Biochemist: The target is a PAS domain-containing protein from Flavobacterium: MFEEYEKALEKHQKSLKVTSLPLISWDFYGLQMHEIKEFNTLQNNWKDKIVYVDIIESKKVIIVTDHNFKIIFSSRNVTEMNGYNYREIIGKSPRIFQGKETSEETKNNIRLAIKERKPFKEVILNYKKNGETYLCEIDALPKFDRKGNFLNYIAFEKTA

The starting minibinder is: SKKDKDEELSFNKQGLKLLKMMKREAKELFKENAALLKALKKSGGSPEDIAEVEQILKQLKKMLKRIKKAIVKRKKKIEQIKKQ

In silico complex, binder last:
């Protein structure tokens, strides 16, 4: 009873205070425009480019890796998906999101696709920073320059 | 250069899309808070609650005006880039 009242009060207060976020929303707009600019620099040499905002609109997370499969870019909404700040995952392997209960078959499928520079789609059991598991839908594409040289993988991710 | 034009165009089109997303969200919040205000006035809600929701509606209306102006400016910029 007391705990349920406090939860209801918190939810009500949250709904009222969400509307004061107009100032934060303009800051969000500025941050998103900066994020788009960073991504456009990153994809400058890709033969086939993507429209970053369309992915963010669909509530997907973007992760880009280099030729050694280390993360070089993450959309800032990654924190909402798994609790990691984008800065702490730069330079890391996406394997940091996996754990004991992550399917070996799924990991092998991803590894083989990456070795062959092929697109892949998988649902993988990942771990948030706090250790909580979640199912992650990954749609990943290799990116090449106009000469056909491999440059990056880009992954579009969301919770299942 | 053609590359620079394509890049500038893409940047501005994405900015426009973000503004349209913000407009939709702000309109939805305005609608919800307008309905809440109506309910509070009919049910005898406290003057403090009513004033708070009225302030929220004022802020949302101000934000919507700003977003609409930014959308027009971005559309004009896109047309200017296309004519280069």
């Amino acid at each position: 009873m007391f705990e349920e009242y406090e939860k209801a009060l918190e939810k009500h207060q949250k709904s009222l205070k969400v509307t004061s976020l107009p100032l934060i929303s303009w800051d969000f707009y500025g941050l998103q425009m900066h994020e788009i600019k960073e991504f456009n620099t990153l994809q400058n040499n890709w033969k086939d480019k993507i429209v970053y905002v369309d992915i963010i609109e669909s509530k997907k997370v973007i992760i880009v890796t280099d030729h050694n499969f280390k993360i070089i870019f993450s959309s800032r909404n990654v924190t909402e998906m798994n609790g990691y700040n984008y800065r702490e995952i730069i330079g890391k392997s996406p394997r940091i999101f996996q754990g004991k209960e992550t399917s070996e078959e799924t990991k092998n499928n991803i590894r083989l696709a990456i070795k062959e520079r092929k697109p892949f789609k998988e649902v993988i059991l990942n771990y948030k920073k706090n250790g909580e598991t979640y199912l992650c839908e990954i749609d990943a594409l290799p990116k090449f320059d106009r000469k056909g040289n491999f440059l990056n993988y880009i992954a579009f991710e969301k919770t299942a | 250069s053609k590359k620079d034009k394509d890049e500038e165009l893409s940047f501005n089109k994405q900015g426009l899309k973000l503004l349209k997303m913000m407009k939709r969200e702000a309109k939805e919040l305005f609608k919800e808070n307008a309905a809440l205000l109506k309910a509070l006035k009919k049910s005898g809600g406290s003057p403090e609650d009513i004033a708070e929701v009225e302030q929220i509606l004022k802020q949302l209306k101000k934000m919507l005006k700003r977003i609409k102006k930014a959308i027009v400016k971005r559309k004009k910029k896109i047309e200017q880039i296309k004519k280069q």

Structural biologist: Every structure and effect here is a computed prediction, with no experimental confirmation.

Biochemist: If we swap in Lys17Ile and Arg74Ile, does the binder hold onto the target any differently?

Structural biologist: Yes, its predicted hold weakens, so the starting sequence remains the working design. In the binder's first helix, Ile17 still touches target Val53 but cannot make lysine's salt bridges to Asp54 and Glu57. In the second helix, Ile74 gives up arginine's hydrogen bond to target Tyr29. Either polar loss could be responsible.

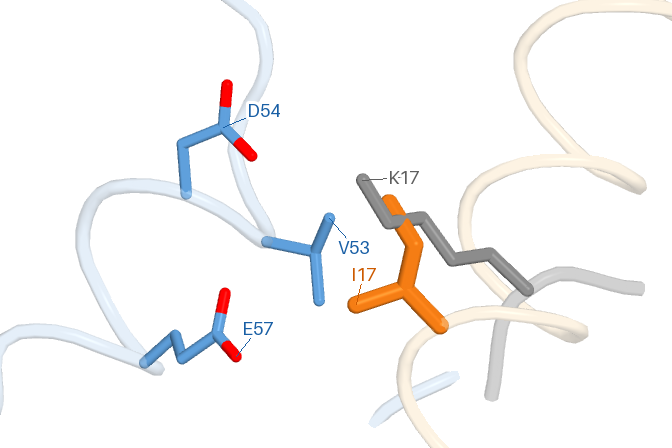
Lys17Ile is shown with the old side chain gray, the new one orange, and target Val53, Asp54 and Glu57 blue. Here and below, any dashes link polar atoms that lie close in one sampled model; only those that persist from model to model count as bonds in the text.

Biochemist: Is the variant with Glu25Lys and Met63Leu a stronger or weaker binder than the working design?

Structural biologist: Much stronger in the prediction, and both substitutions are carried forward. Glu25, in the first helix, has no consistent partner, whereas Lys25 lies against target Ile24. In the second helix, Leu63 keeps methionine's contact with target Ser25 and also reaches Ile24. Binder Met22 gains target Phe28, although Lys17 loses its bridge to Glu57. Covering the hydrophobic loop residue Ile24 plausibly helps, but the credit cannot be divided.

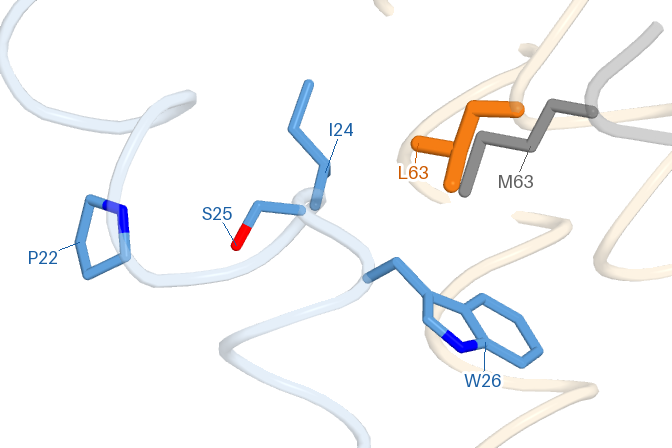
Met63Leu is shown with target Pro22, Ile24, Ser25 and Trp26.

Biochemist: What do Lys17Arg and Asp49Glu do to the interaction?

Structural biologist: They loosen the modelled interaction and are dropped. Arg17 retains target Val53 and Asp54 and adds a salt bridge to Glu57, while second-helix position 49 has no stable contact before or after. However, the binder shifts, separating its Arg24 from target Glu57, Met22 from Phe28, and Leu36 from His12. Those losses may outweigh the new bridge.

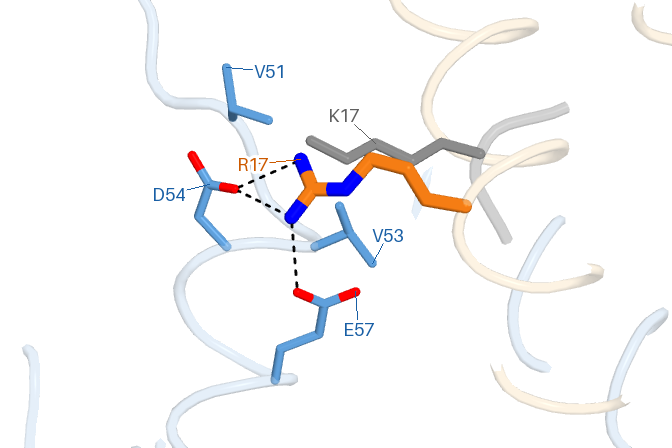
Lys17Arg is shown with target Val51, Val53, Asp54 and Glu57.

Biochemist: Could Arg24Tyr with Arg74Gln give the binder a tighter hold?

Structural biologist: No, a looser hold is predicted, so both arginines stay. Tyr24, in the first helix, forfeits the salt bridge to target Glu57, although binder Lys17 picks that partner up. The shorter Gln74 only grazes target Tyr29 and loses the hydrogen bond. Both trials that remove Arg74 fare worse, but neither isolates it.

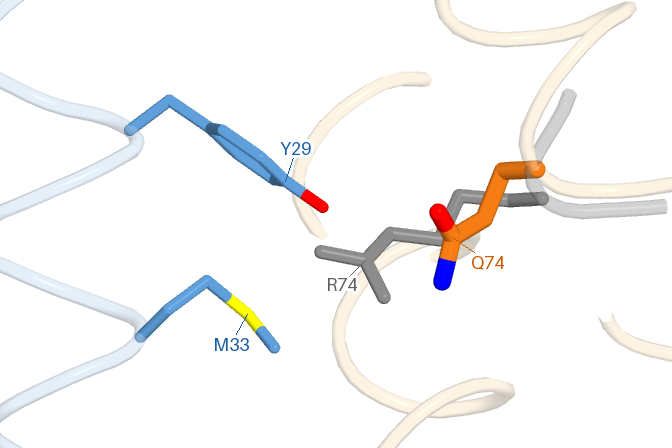
Arg74Gln is shown with target Tyr29 and Met33.

Biochemist: Would Asn33Thr make the binder better?

Structural biologist: Probably, yes. Predicted binding improves, and it joins the working design. Asn33, in the first helix, has no lasting contact, while threonine rests against target Leu16, its methyl group presumably suiting that nonpolar side chain. Other contacts appear too: binder Glu32 meets target Leu16, Leu36 meets Ser15, and Met22 meets Ile24.

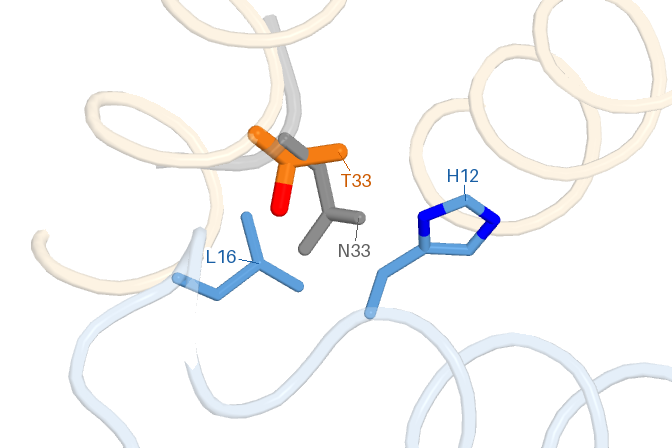
Asn33Thr is shown with target His12 and Leu16.

Biochemist: Could Glu32Ser boost the binder's affinity?

Structural biologist: No, it is expected to reduce binding, so Glu32 stays. The glutamate lies against target Leu16, while serine merely brushes His12 and Ser15. Its first-helix neighbours also let go: Leu29 of target Leu9, Thr33 of Leu16, and Leu36 of Ser15. Glutamate's longer carbon chain may help seat this whole stretch.

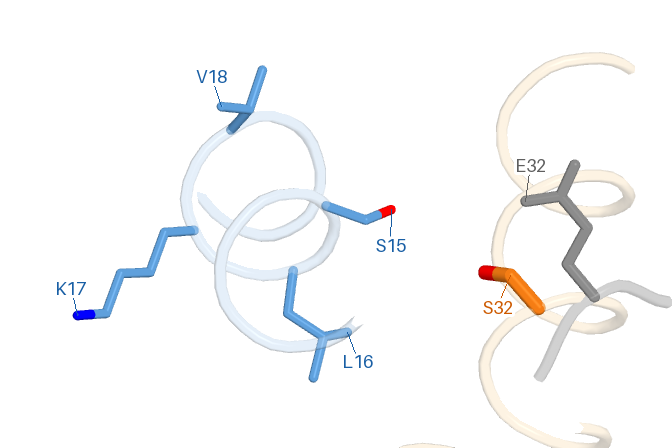
Glu32Ser is shown with target Ser15, Leu16, Lys17 and Val18.

Biochemist: If we swap in Arg66Lys, does the binder hold on any differently?

Structural biologist: Not really; the predicted hold is about the same, and Arg66 is retained. Either residue at this second-helix position leans on target Trp26. Both offer a long chain ending in a positive charge, which generally suits an aromatic ring.

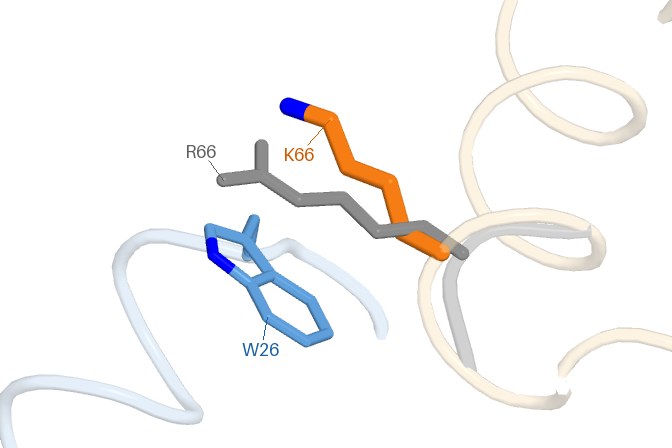
Arg66Lys is shown with target Trp26.

Biochemist: Is the Ala70Gln variant stronger or weaker than the working design?

Structural biologist: Neither; it is computed to be about on par and is not adopted. One turn along from Arg66, glutamine keeps alanine's contact with target Trp26 and extends to Tyr29, while binder Ile67 also meets Trp26. There seems to be room for a larger residue, but the added contacts bring no clear benefit.

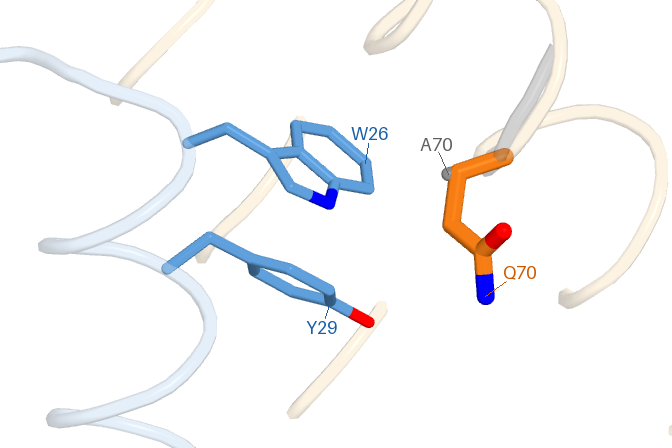
Ala70Gln is shown with target Trp26 and Tyr29.

Biochemist: Tell me what Gln14Asn and Met21Ile do to the interaction.

Structural biologist: They greatly loosen the predicted interaction, and neither is kept. Both sit in the first helix. Gln14 fits against target Ile36, Val51 and Val53 and hydrogen-bonds to the backbone of Tyr52 and Val53. Asparagine, a carbon shorter, loses Val51 and the Tyr52 bond. Ile21 keeps target Glu57 but misses Phe28. Binder Leu18 also trades target Met33 for Val53, and Met22 leaves Ile24. This trial alone cannot apportion the damage.

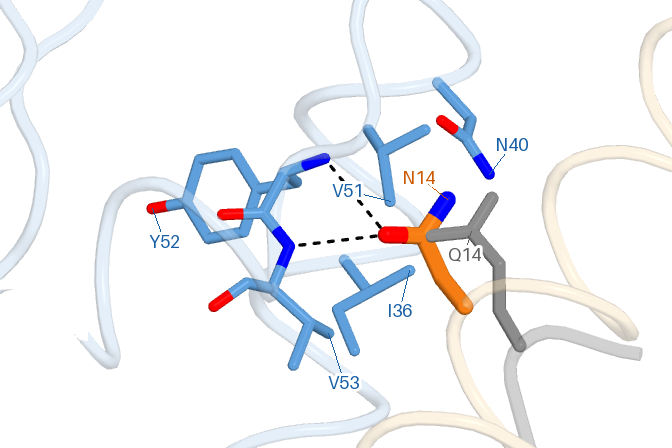
Gln14Asn is shown with target Ile36, Val51, Tyr52 and Val53.

Biochemist: Could Glu32Ser together with Leu36Phe give a tighter hold?

Structural biologist: No, the modelled hold is looser, and the working design stands. Leu36, in the first helix, nestles among target His12, Ser15 and Leu16; the bulkier phenylalanine meets Leu9 instead, and the binder repositions. Ser32 again loses target Leu16, and a salt bridge that binder Asp49 makes to target Lys11 in the working design disappears. Since Glu32Ser is unfavorable alone, phenylalanine's share is uncertain.

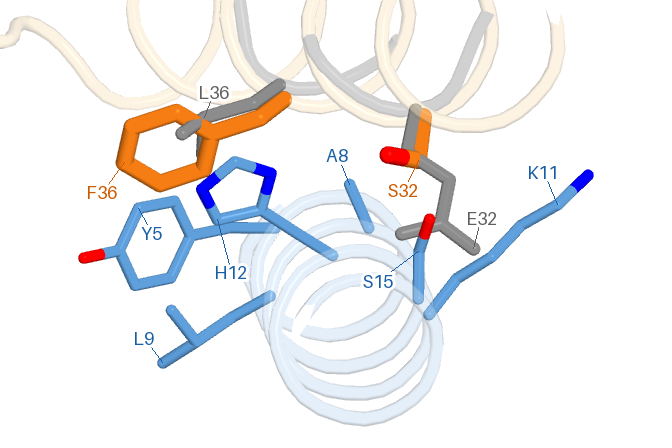
Leu36Phe and Glu32Ser are shown with target Leu9, Lys11, His12 and Ser15, with the old binder overlaid on the new pose.

Biochemist: Would Arg66Glu with Ala70Gln make the binder better?

Structural biologist: Probably not; it looks far worse in the prediction, and both are discarded. Each position still touches target Trp26. Farther away, binder Glu32 and Thr33 leave target Leu16 and Met22 leaves Ile24, while Glu28 and Glu32 meet Val18. Ala70Gln alone is about neutral, so suspicion falls on Arg66Glu. Given that lysine is tolerated, I infer that a positive charge suits the tryptophan's electron-rich ring better than a negative one.

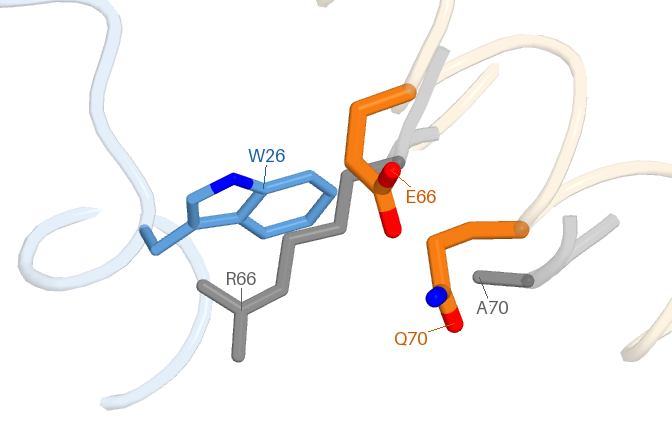
Arg66Glu and Ala70Gln are shown with target Trp26.

Biochemist: Could Lys13Gln boost affinity for the target?

Structural biologist: No, binding is expected to stay level, so Lys13 remains. Neither side chain at this first-helix position engages the target consistently, which probably explains why removing the charge matters little.

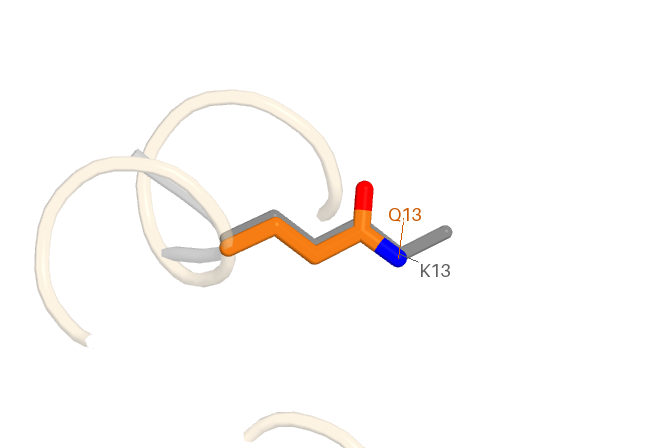
Lys13Gln is shown with no target residue close enough to draw.

Biochemist: If we swap in Met21Ile alone, does the binder hold on any differently?

Structural biologist: Not really; the computed hold is much as before, and methionine stays. Isoleucine keeps target Glu57 and loses Phe28, while binder Met22 loses target Ile24 and Glu52 gains Ala8. That tolerance points to Gln14Asn as the main problem in the earlier pair, although the two substitutions could compound each other.

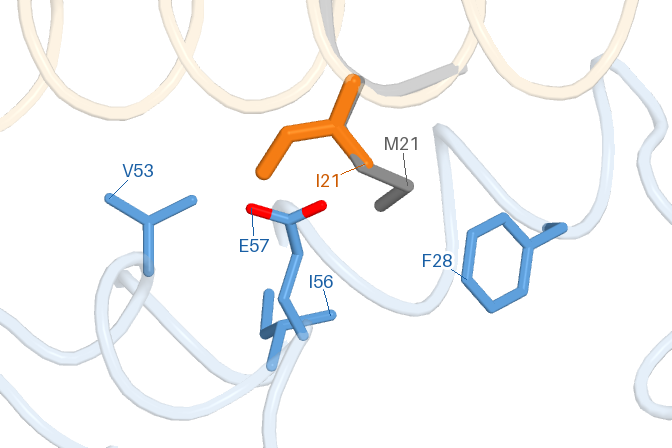
Met21Ile is shown with target Phe28, Val53, Ile56 and Glu57.

Biochemist: Is the Leu18Phe variant a stronger or weaker binder?

Structural biologist: Far weaker, by prediction, so it is rejected. Leu18, in the first helix, sits against target Tyr29, Gln32 and Met33. Phenylalanine gains Phe28 and Val53 but gives up Met33. Binder Met22 then loses target Ile24 and Phe28, and Glu32 loses Leu16. The rigid ring probably crowds a site that leucine already fits, displacing neighbouring contacts.

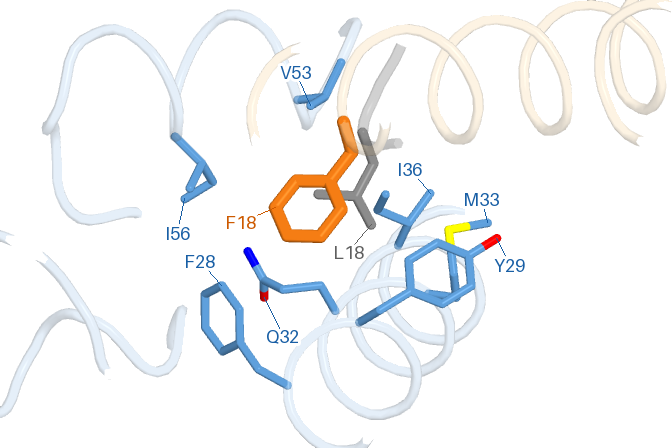
Leu18Phe is shown with target Phe28, Tyr29, Gln32, Met33 and Val53.

Biochemist: What does Gln14Ser do to the interaction?

Structural biologist: It loosens the modelled interaction, so Gln14 is kept. Serine touches only target Ile36 and makes neither backbone hydrogen bond. Nearby contacts rearrange, with binder Phe11 losing target Ile36 and Leu18 exchanging Gln32 for Val53. Serine and asparagine can both form hydrogen bonds, so glutamine's advantage probably lies in its reach.

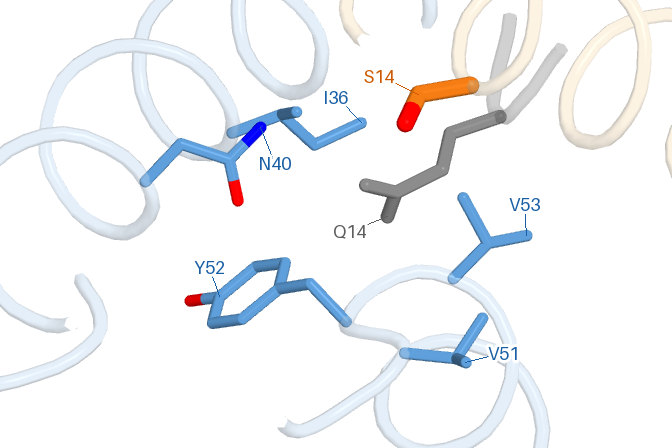
Gln14Ser is shown with target Ile36, Val51, Tyr52 and Val53.

Biochemist: Could Lys3Gln and Leu57Ala give the binder a tighter hold?

Structural biologist: No, the predicted hold is looser, and neither is adopted. Position 3, early in the first helix, only skims target Asn44 with either residue, and second-helix position 57 has no regular target partner. Their own contacts don't explain the result. Binder Glu32 and Thr33 do lose target Leu16, so Leu57 might support the binder's fold, but that is conjecture.

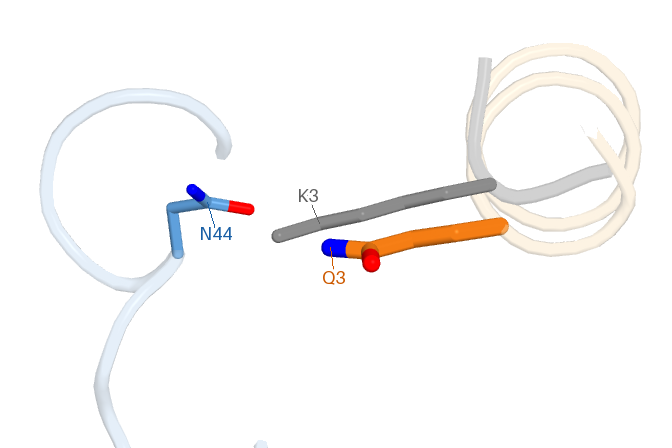
Lys3Gln is shown with target Asn44.

Biochemist: Which design comes out best overall?

Structural biologist: The one carrying Glu25Lys, Asn33Thr and Met63Leu. It is predicted to bind far better than the start, with a confidently modelled interface.

Its sequence is: SKKDKDEELSFNKQGLKLLKMMKRKAKELFKETAALLKALKKSGGSPEDIAEVEQILKQLKKLLKRIKKAIVKRKKKIEQIKKQ

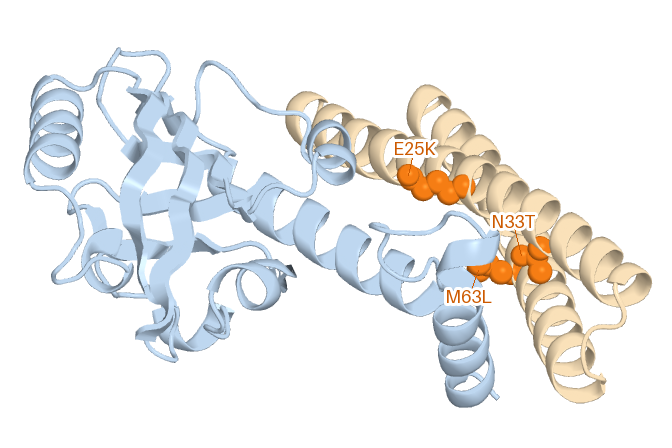
The final complex shows the target in pale blue and the binder in pale orange, with Glu25Lys, Asn33Thr and Met63Leu as orange spheres.

Biochemist: So what does this target want from a binder?

Structural biologist: In the binder's first helix, the predictions favor glutamine at 14, long enough to bond to the backbone of target Tyr52 and Val53, and leucine at 18. Hydrophobic Phe11, Leu19 and Met22 join them along the target surface from Ile24 to Lys37. Farther on, Leu29, a long side chain at 32, threonine at 33 and Leu36 gather around target Leu16, while Lys25 and Leu63 together cover Ile24.

In the second helix, Ile56 meets target Tyr5, Ala8 and Leu9, acidic Asp49 and Glu52 pair with Lys11, and position 66 favors arginine or lysine beside Trp26. Binder Lys17 and Arg24, facing target Asp54 and Glu57, and Arg74, bonding to Tyr29, look worth keeping, though that evidence comes from paired substitutions.

Binder positions 13, 21 and 70 tolerate the single changes tried. The predictions argue against shortening 14 or 32, putting a bulky ring at 18, or placing a negative charge at 66.